Researcher: The target is a WXG100 family type VII secretion target from Chloroflexota, possibly a single domain of it: MTEITVVDFNATESGAMTLIDVFENLQKQIAMIAFAMDHISETGRGEWIEALQDDMENLMDQIDNASVVAVELSEFLLNMVVTFRGYLTVDDDFGEDF

The starting binder is a nanobody: EVQLVESGGGLVQAGGSLRLSCAASGFTISNYITTWYRQAPGKEREWVAAIAKLDIIDYADSVKGRFTISRDNSKNTVYLQMNSLKPEDTAVYYCNVRILDSSGSWQRYWGQGTQVTVSS

The two are predicted to dock like this:
């Protein structure tokens, strides 16, 4: 019997797309919070409001950096699925014993 | 050098349209939130519209349905299409971005503004 680990290609593809969706939704919500903070009148701003805005923008930047990694991981996983399907599947002409 | 240059302002009759441009240099505008503000004489600066990554967009209630913000990444430019203009839209319009500098500090940049005047 084979010792090859069986990859669930459908679950891997689904997980990769979910990861992308989660980060996009997070980016959207953080952007909407940033927009709301920008609505505060400049005459109503204090140094602590500015510091909070800086913190929110740092968080948004960190989420953006993480989403780049998440997209790269998702693309790697999807490419791996395509590649290993080719290796684990007998040649189409050869494997078409059906 | 980071620079924002607004253009496209002018005199227009009520009901008319103008398209403002915010041309960016020294950074990639699509990496940051670009915000349009306006300020009429004797009034506080008013938030008008913003565009972030993934074309996430919001508008002030007073302009929603009449103004459209957009971005052309190939020209590194953000636009504000203003339709159905009213005399109360008369103001100097500014674009603004906050950019993370190499020291890890957020810096706010403003353009010089472009005048929009809407006559009755």

How does it sit?

Modeller: All structures and binding effects here are computed, not measured. Numbering runs sequentially along each chain, not by an antibody scheme. The nanobody lies against a mostly helical surface. Its Ile33, Trp47, Ala50, Ala52, Ile56 and Asp58 surround the target's Phe35. Binder Lys53 forms a salt bridge with target Asp64, while CDR3's Arg98 pairs with target Asp54 and Glu57.

Researcher: Is predicted binding worse or better with Trp106→Arg and Arg108→Glu together?

Modeller: Much worse. In the parent sequence, CDR3's Trp106 rests against target Glu57 and Asp61 and hydrogen-bonds to Asn58, while binder Arg108 hydrogen-bonds to target Gln53. The variant cannot be placed reliably. A glutamate may be unwelcome near this acidic surface, but the two changes cannot be judged separately.

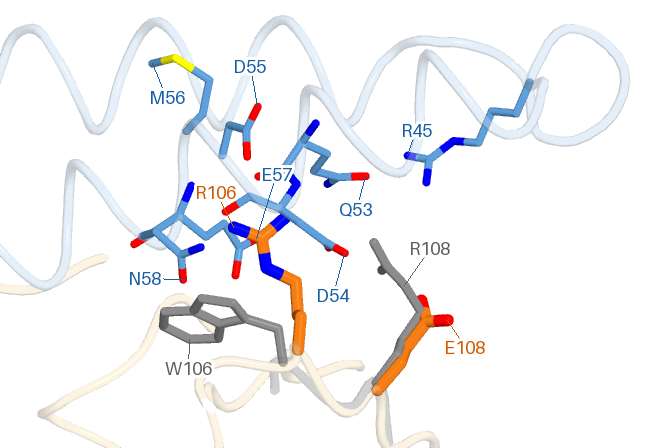
Trp106→Arg and Arg108→Glu, laid onto the parent's pose near target Gln53, Glu57 and Asn58, with old side chains gray, new ones orange and target residues blue. Here and below, any dashes link polar atoms that lie close in one sampled model; only those that persist from model to model count as bonds in the text.

Researcher: Does Asp58→Glu strengthen the binder's modelled hold?

Modeller: No, it gets weaker. CDR2's Asp58 lies against target Met32 and Phe35. Glutamate keeps the charge and adds one carbon, which may be awkward here, though its contacts are too uncertain to tell.

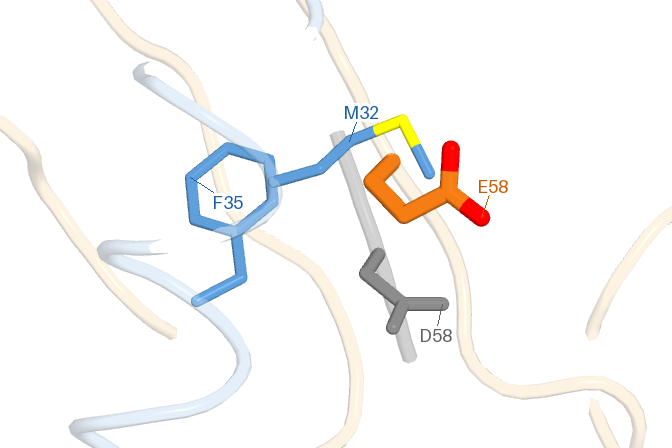
Asp58→Glu beside target Met32 and Phe35.

Researcher: Is the Ala50→Met variant predicted to hold on more tightly?

Modeller: Seemingly not; its grip loosens greatly. Ala50, in CDR2, touches target Phe35 with only a methyl group. No dependable arrangement emerges with methionine, and I suspect the longer side chain takes space the ring needs.

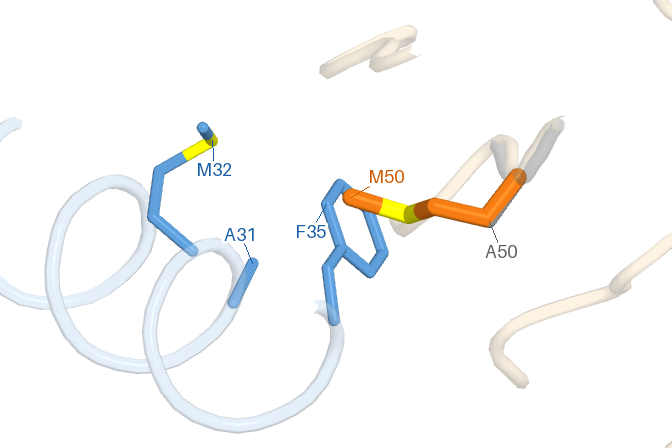
Ala50→Met, laid onto the parent's pose near target Ala31, Met32 and Phe35.

Researcher: Would you keep the Asp58→Leu variant or drop it?

Modeller: Drop it; predicted binding suffers badly. Leucine might seem a natural partner for target Met32 and Phe35, yet the variant finds no clear placement. Hydrophobic neighbours alone apparently don't justify replacing a polar residue.

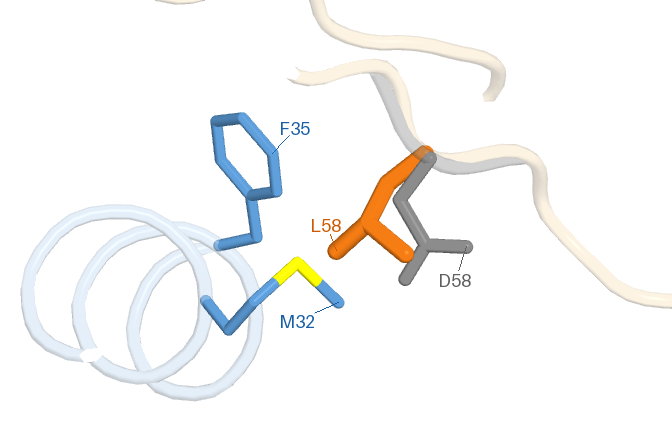
Asp58→Leu, laid onto the parent's pose beside target Met32 and Phe35.

Researcher: Does Leu100→Phe do anything to computed binding?

Modeller: Yes, it weakens it. CDR3's Leu100 only grazes target Asn58 and Asp61. A bigger aromatic group may offer little to those polar residues, but the variant's position is too uncertain to show a cause.

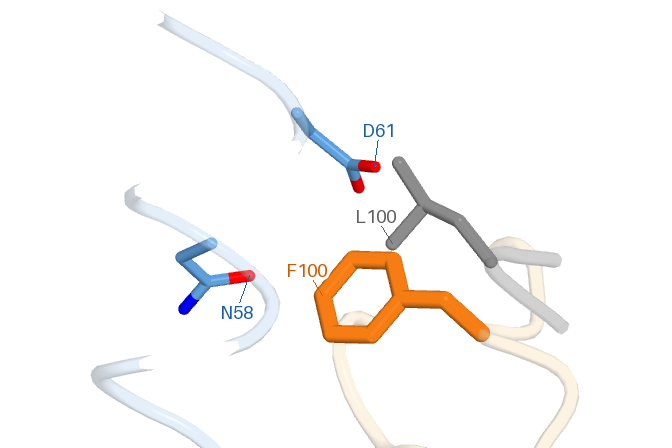
Leu100→Phe near target Asn58 and Asp61.

Researcher: Is predicted binding worse or better with Asp58→Gly?

Modeller: Worse. Glycine removes the side chain that meets target Met32 and Phe35, and the complex is again poorly defined. Since longer, greasier and smaller replacements all lose ground, I infer that aspartate's combination of size and polarity suits this spot.

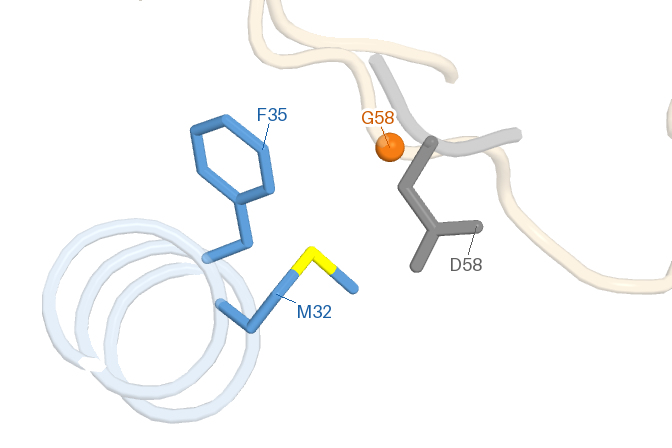
Asp58→Gly beside target Met32 and Phe35.

Researcher: Does Leu54→Thr strengthen the modelled hold?

Modeller: No, it gets weaker. CDR2's Leu54 leans on target Glu24 and Gln27. Threonine is shorter and may not reach them, although the variant has no trustworthy placement to confirm that. The starting design remains the parent sequence.

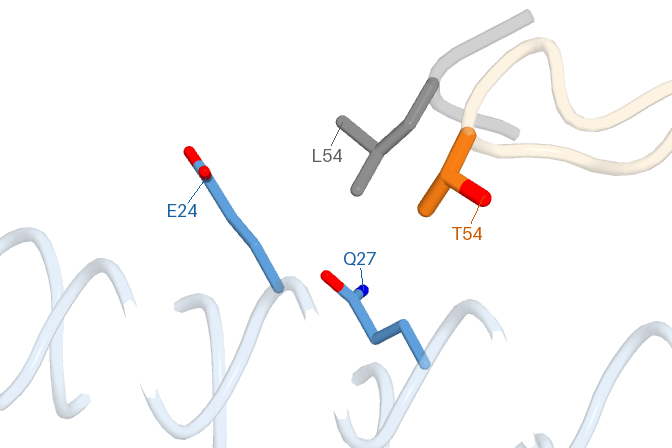
Leu54→Thr near target Glu24 and Gln27.

Researcher: Is the Thr35→Arg variant predicted to hold on more tightly?

Modeller: Seemingly yes. CDR1's Thr35 just brushes target Asp38, whereas arginine lies against it and forms salt bridges with both Asp38 and Glu57. Binder Trp47 also gains a hydrogen bond to Asp38, though binder Arg98 stops resting on target Gln53. A long, positive side chain linking two acids plausibly explains the gain. This becomes the parent sequence.

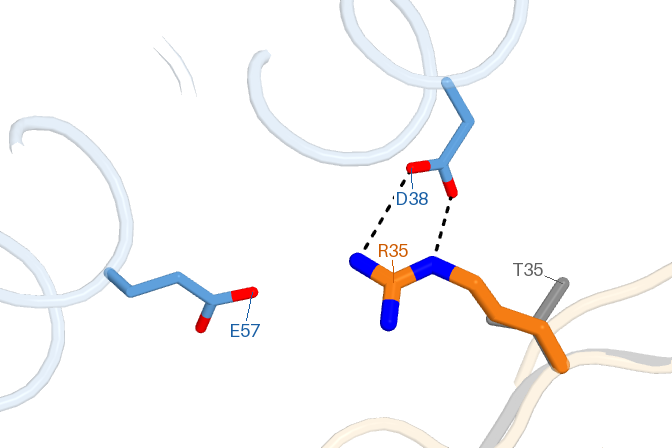
Thr35→Arg with target Asp38 and Glu57.

Researcher: Would you keep or drop a variant adding Trp106→Arg alone?

Modeller: Keep it; predicted binding improves, so it joins the parent sequence. Tryptophan here contacts target Asp54, Glu57 and Asn58. Arginine stays against both acids and keeps the hydrogen bond to Asn58, while adding salt bridges to Glu57 and Asp61 and a hydrogen bond to Glu57's backbone. Those likely outweigh losses elsewhere, including binder Trp47's bond to target Asp38. This casts suspicion on Arg108→Glu in the earlier pair, although that variant also lacked Arg35.

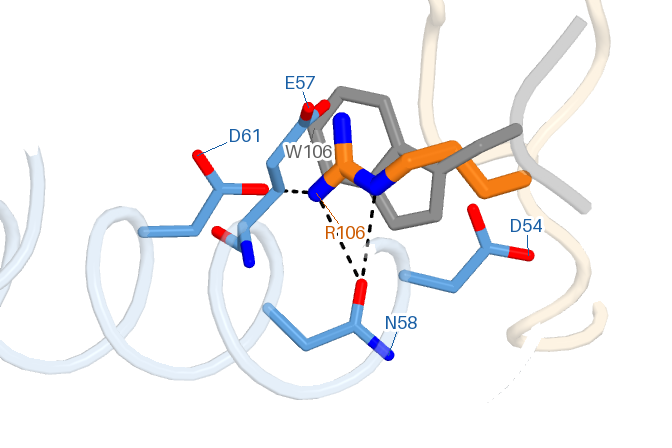
Trp106→Arg among target Asp54, Glu57, Asn58 and Asp61.

Researcher: Does Arg106→Ile do anything to computed binding?

Modeller: Yes, it weakens it. Isoleucine still touches target Asp54 and Glu57, but this position's salt bridges and hydrogen bonds disappear. With tryptophan also trailing arginine, the site seems to reward charge pairing over bulk, so Arg106 stays.

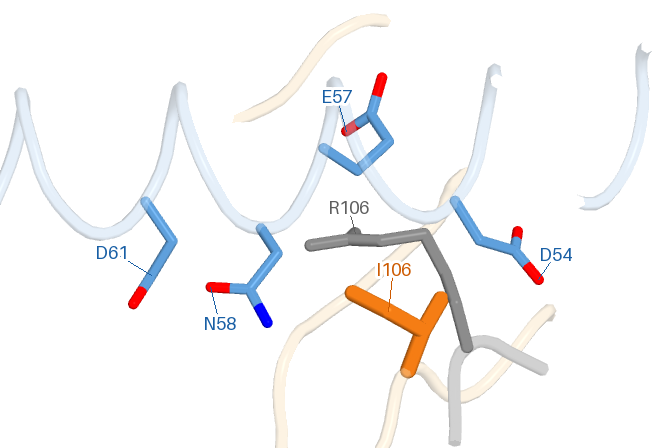
Arg106→Ile among target Asp54, Glu57, Asn58 and Asp61.

Researcher: Is predicted binding worse or better with Gly104→Leu?

Modeller: Worse. Neither residue makes lasting contact with the target from this CDR3 position. Elsewhere, framework Glu44 and Arg45 lose interactions with target Glu42 and Thr43. The effect may be indirect, through the loop's shape; local contacts don't explain it.

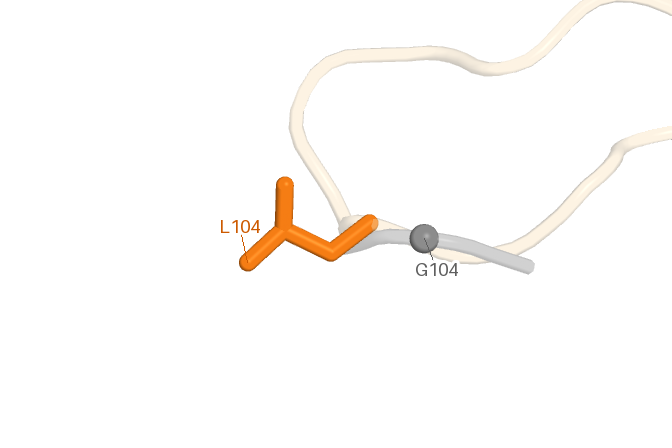
Gly104→Leu, with no target residue close enough to be drawn.

Researcher: Do Leu54→Arg and Gly104→Ile together strengthen the modelled hold?

Modeller: Yes, they strengthen it. Binder position 54 trades leucine's contact with target Glu24 for a salt bridge to Asp64 and a hydrogen bond to Ser67. Ile104 hydrogen-bonds to target Asn58 through its own backbone, where glycine had no regular partner. Binder Tyr37 and Trp47 gain hydrogen bonds to target Asp38, and Trp47 settles against Phe35, though binder Glu44 loses its contacts. Another cation facing an acid makes chemical sense, but neither change can take the credit alone. Both enter the parent sequence.

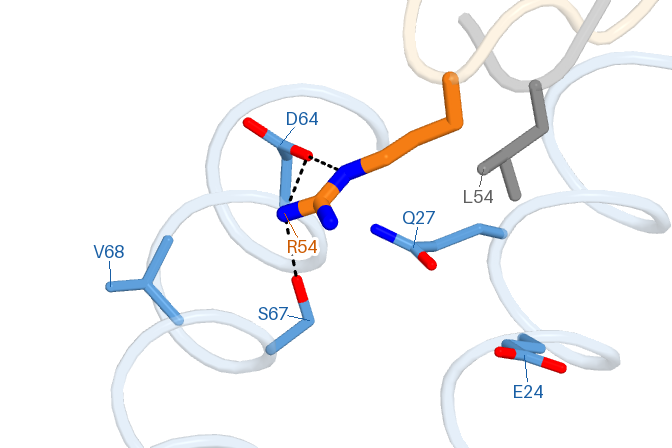
Leu54→Arg with target Glu24, Gln27, Asp64 and Ser67.

Researcher: Is the Ile56→Phe variant predicted to hold on more tightly?

Modeller: Seemingly not; its grip loosens. At this CDR2 position, both side chains touch target Gln27, Lys28, Ala31 and Phe35. With phenylalanine, however, binder Ile33 and Trp47 lose contact with Phe35. The larger ring may disturb their fit without finding any new partner itself.

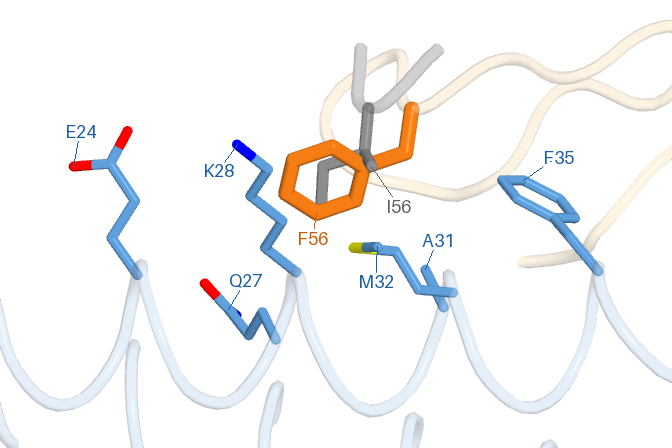
Ile56→Phe against target Gln27, Lys28, Ala31 and Phe35.

Researcher: Would you keep the Ala52→Val variant or drop it?

Modeller: Drop it; predicted binding suffers severely. Valine keeps this CDR2 position's contact with target Phe35 and also reaches Met60. But binder Ile33 comes away from Phe35, and binder Tyr37 and Trp47 lose their hydrogen bonds to target Asp38. Two extra methyl groups may be enough to wedge a close fit apart.

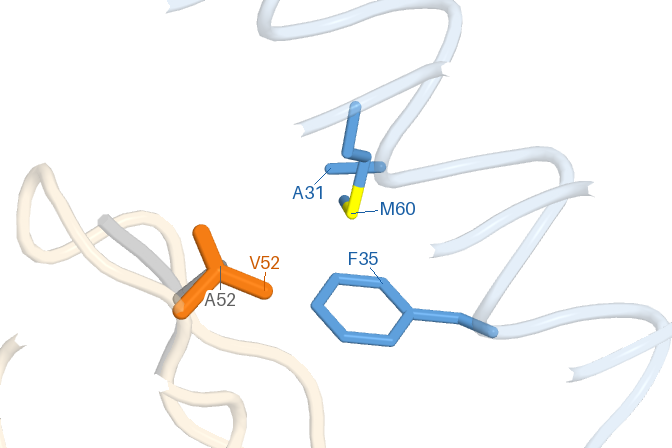
Ala52→Val near target Ala31, Phe35 and Met60.

Researcher: Do Arg54→Lys and Ser105→Thr together do anything to computed binding?

Modeller: Yes, they weaken it. Lysine only skims target Asp64, losing arginine's salt bridge there and its hydrogen bond to Ser67. In CDR3, Ser105's faint contact with target Asp54 vanishes with threonine. The binder's Tyr37 and Trp47 bonds to target Asp38 go too. Lysine's shorter reach could matter, but the two changes aren't separated.

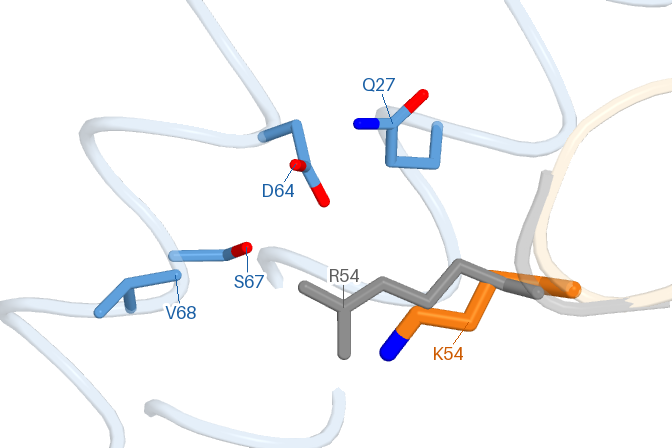
Arg54→Lys near target Asp64 and Ser67.

Researcher: Is predicted binding worse or better with Ile57→Pro?

Modeller: Far worse. CDR2's Ile57 only glances off target Met32 and Phe35, but it sits between binder Ile56 and Asp58, which both touch Phe35. Proline restricts the backbone and removes an amide hydrogen, so it may distort that stretch. The variant's placement is too doubtful to confirm this.

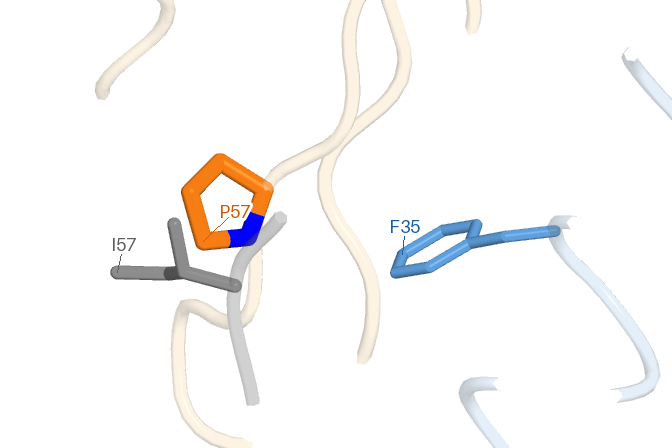
Ile57→Pro near target Phe35.

Researcher: Does Arg35→Lys strengthen the modelled hold?

Modeller: No, it gets much weaker, even though lysine keeps the salt bridges to target Asp38 and Glu57. Binder Tyr37 and Trp47 lose their hydrogen bonds to Asp38, and Trp47 leaves target Phe35. Arginine's broad, flat tip may organise these neighbours better. Similar losses accompany milder setbacks, though, so the contacts don't fully explain this one's size.

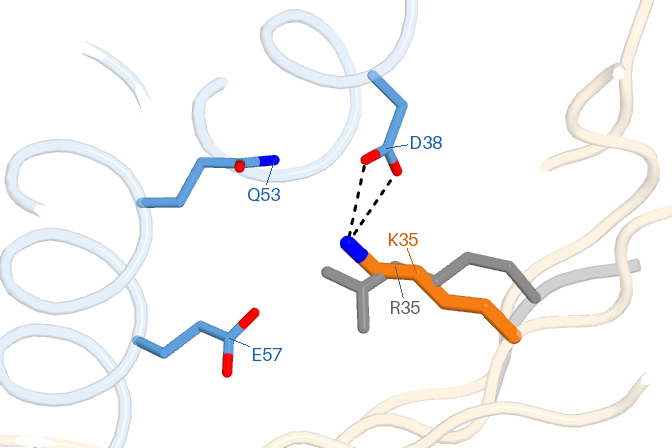
Arg35→Lys with target Asp38, Gln53 and Glu57.

Researcher: Which design comes out best overall?

Modeller: The one carrying Thr35→Arg, Leu54→Arg, Gly104→Ile and Trp106→Arg. It is predicted to bind far better than the starting design, with moderate confidence in its interface: EVQLVESGGGLVQAGGSLRLSCAASGFTISNYITRWYRQAPGKEREWVAAIAKRDIIDYADSVKGRFTISRDNSKNTVYLQMNSLKPEDTAVYYCNVRILDSSISRQRYWGQGTQVTVSS

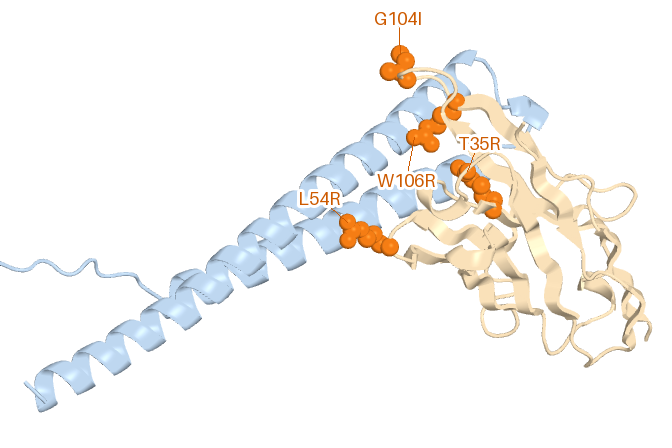
The whole final complex, with the target pale blue, the binder pale orange and the side chains that differ from the start as orange spheres.

Researcher: What does this target want from a binder?

Modeller: The predictions favor positive side chains facing its acidic residues. Binder Arg35 links target Asp38 and Glu57, and Arg106 links Glu57 and Asp61. Binder Lys53 and Arg54 meet target Asp64, although Arg54's benefit appears only in combination with Ile104. Binder Arg98 and Arg108 add salt bridges around target Glu50, but both lie near the like-charged target Arg45. Charge alone seems insufficient, since lysine is a poor substitute at binder position 35.

They also favor a snug, largely hydrophobic fit around target Phe35: alanines at binder positions 50 and 52, flanked by Ile33, Trp47, Ile56 and the polar Asp58, with Tyr37 and Trp47 hydrogen-bonding to nearby target Asp38. On this evidence, avoid enlarging binder positions 50, 52 or 56, replacing Asp58, putting proline at 57, or trading Arg106 for a hydrophobic residue.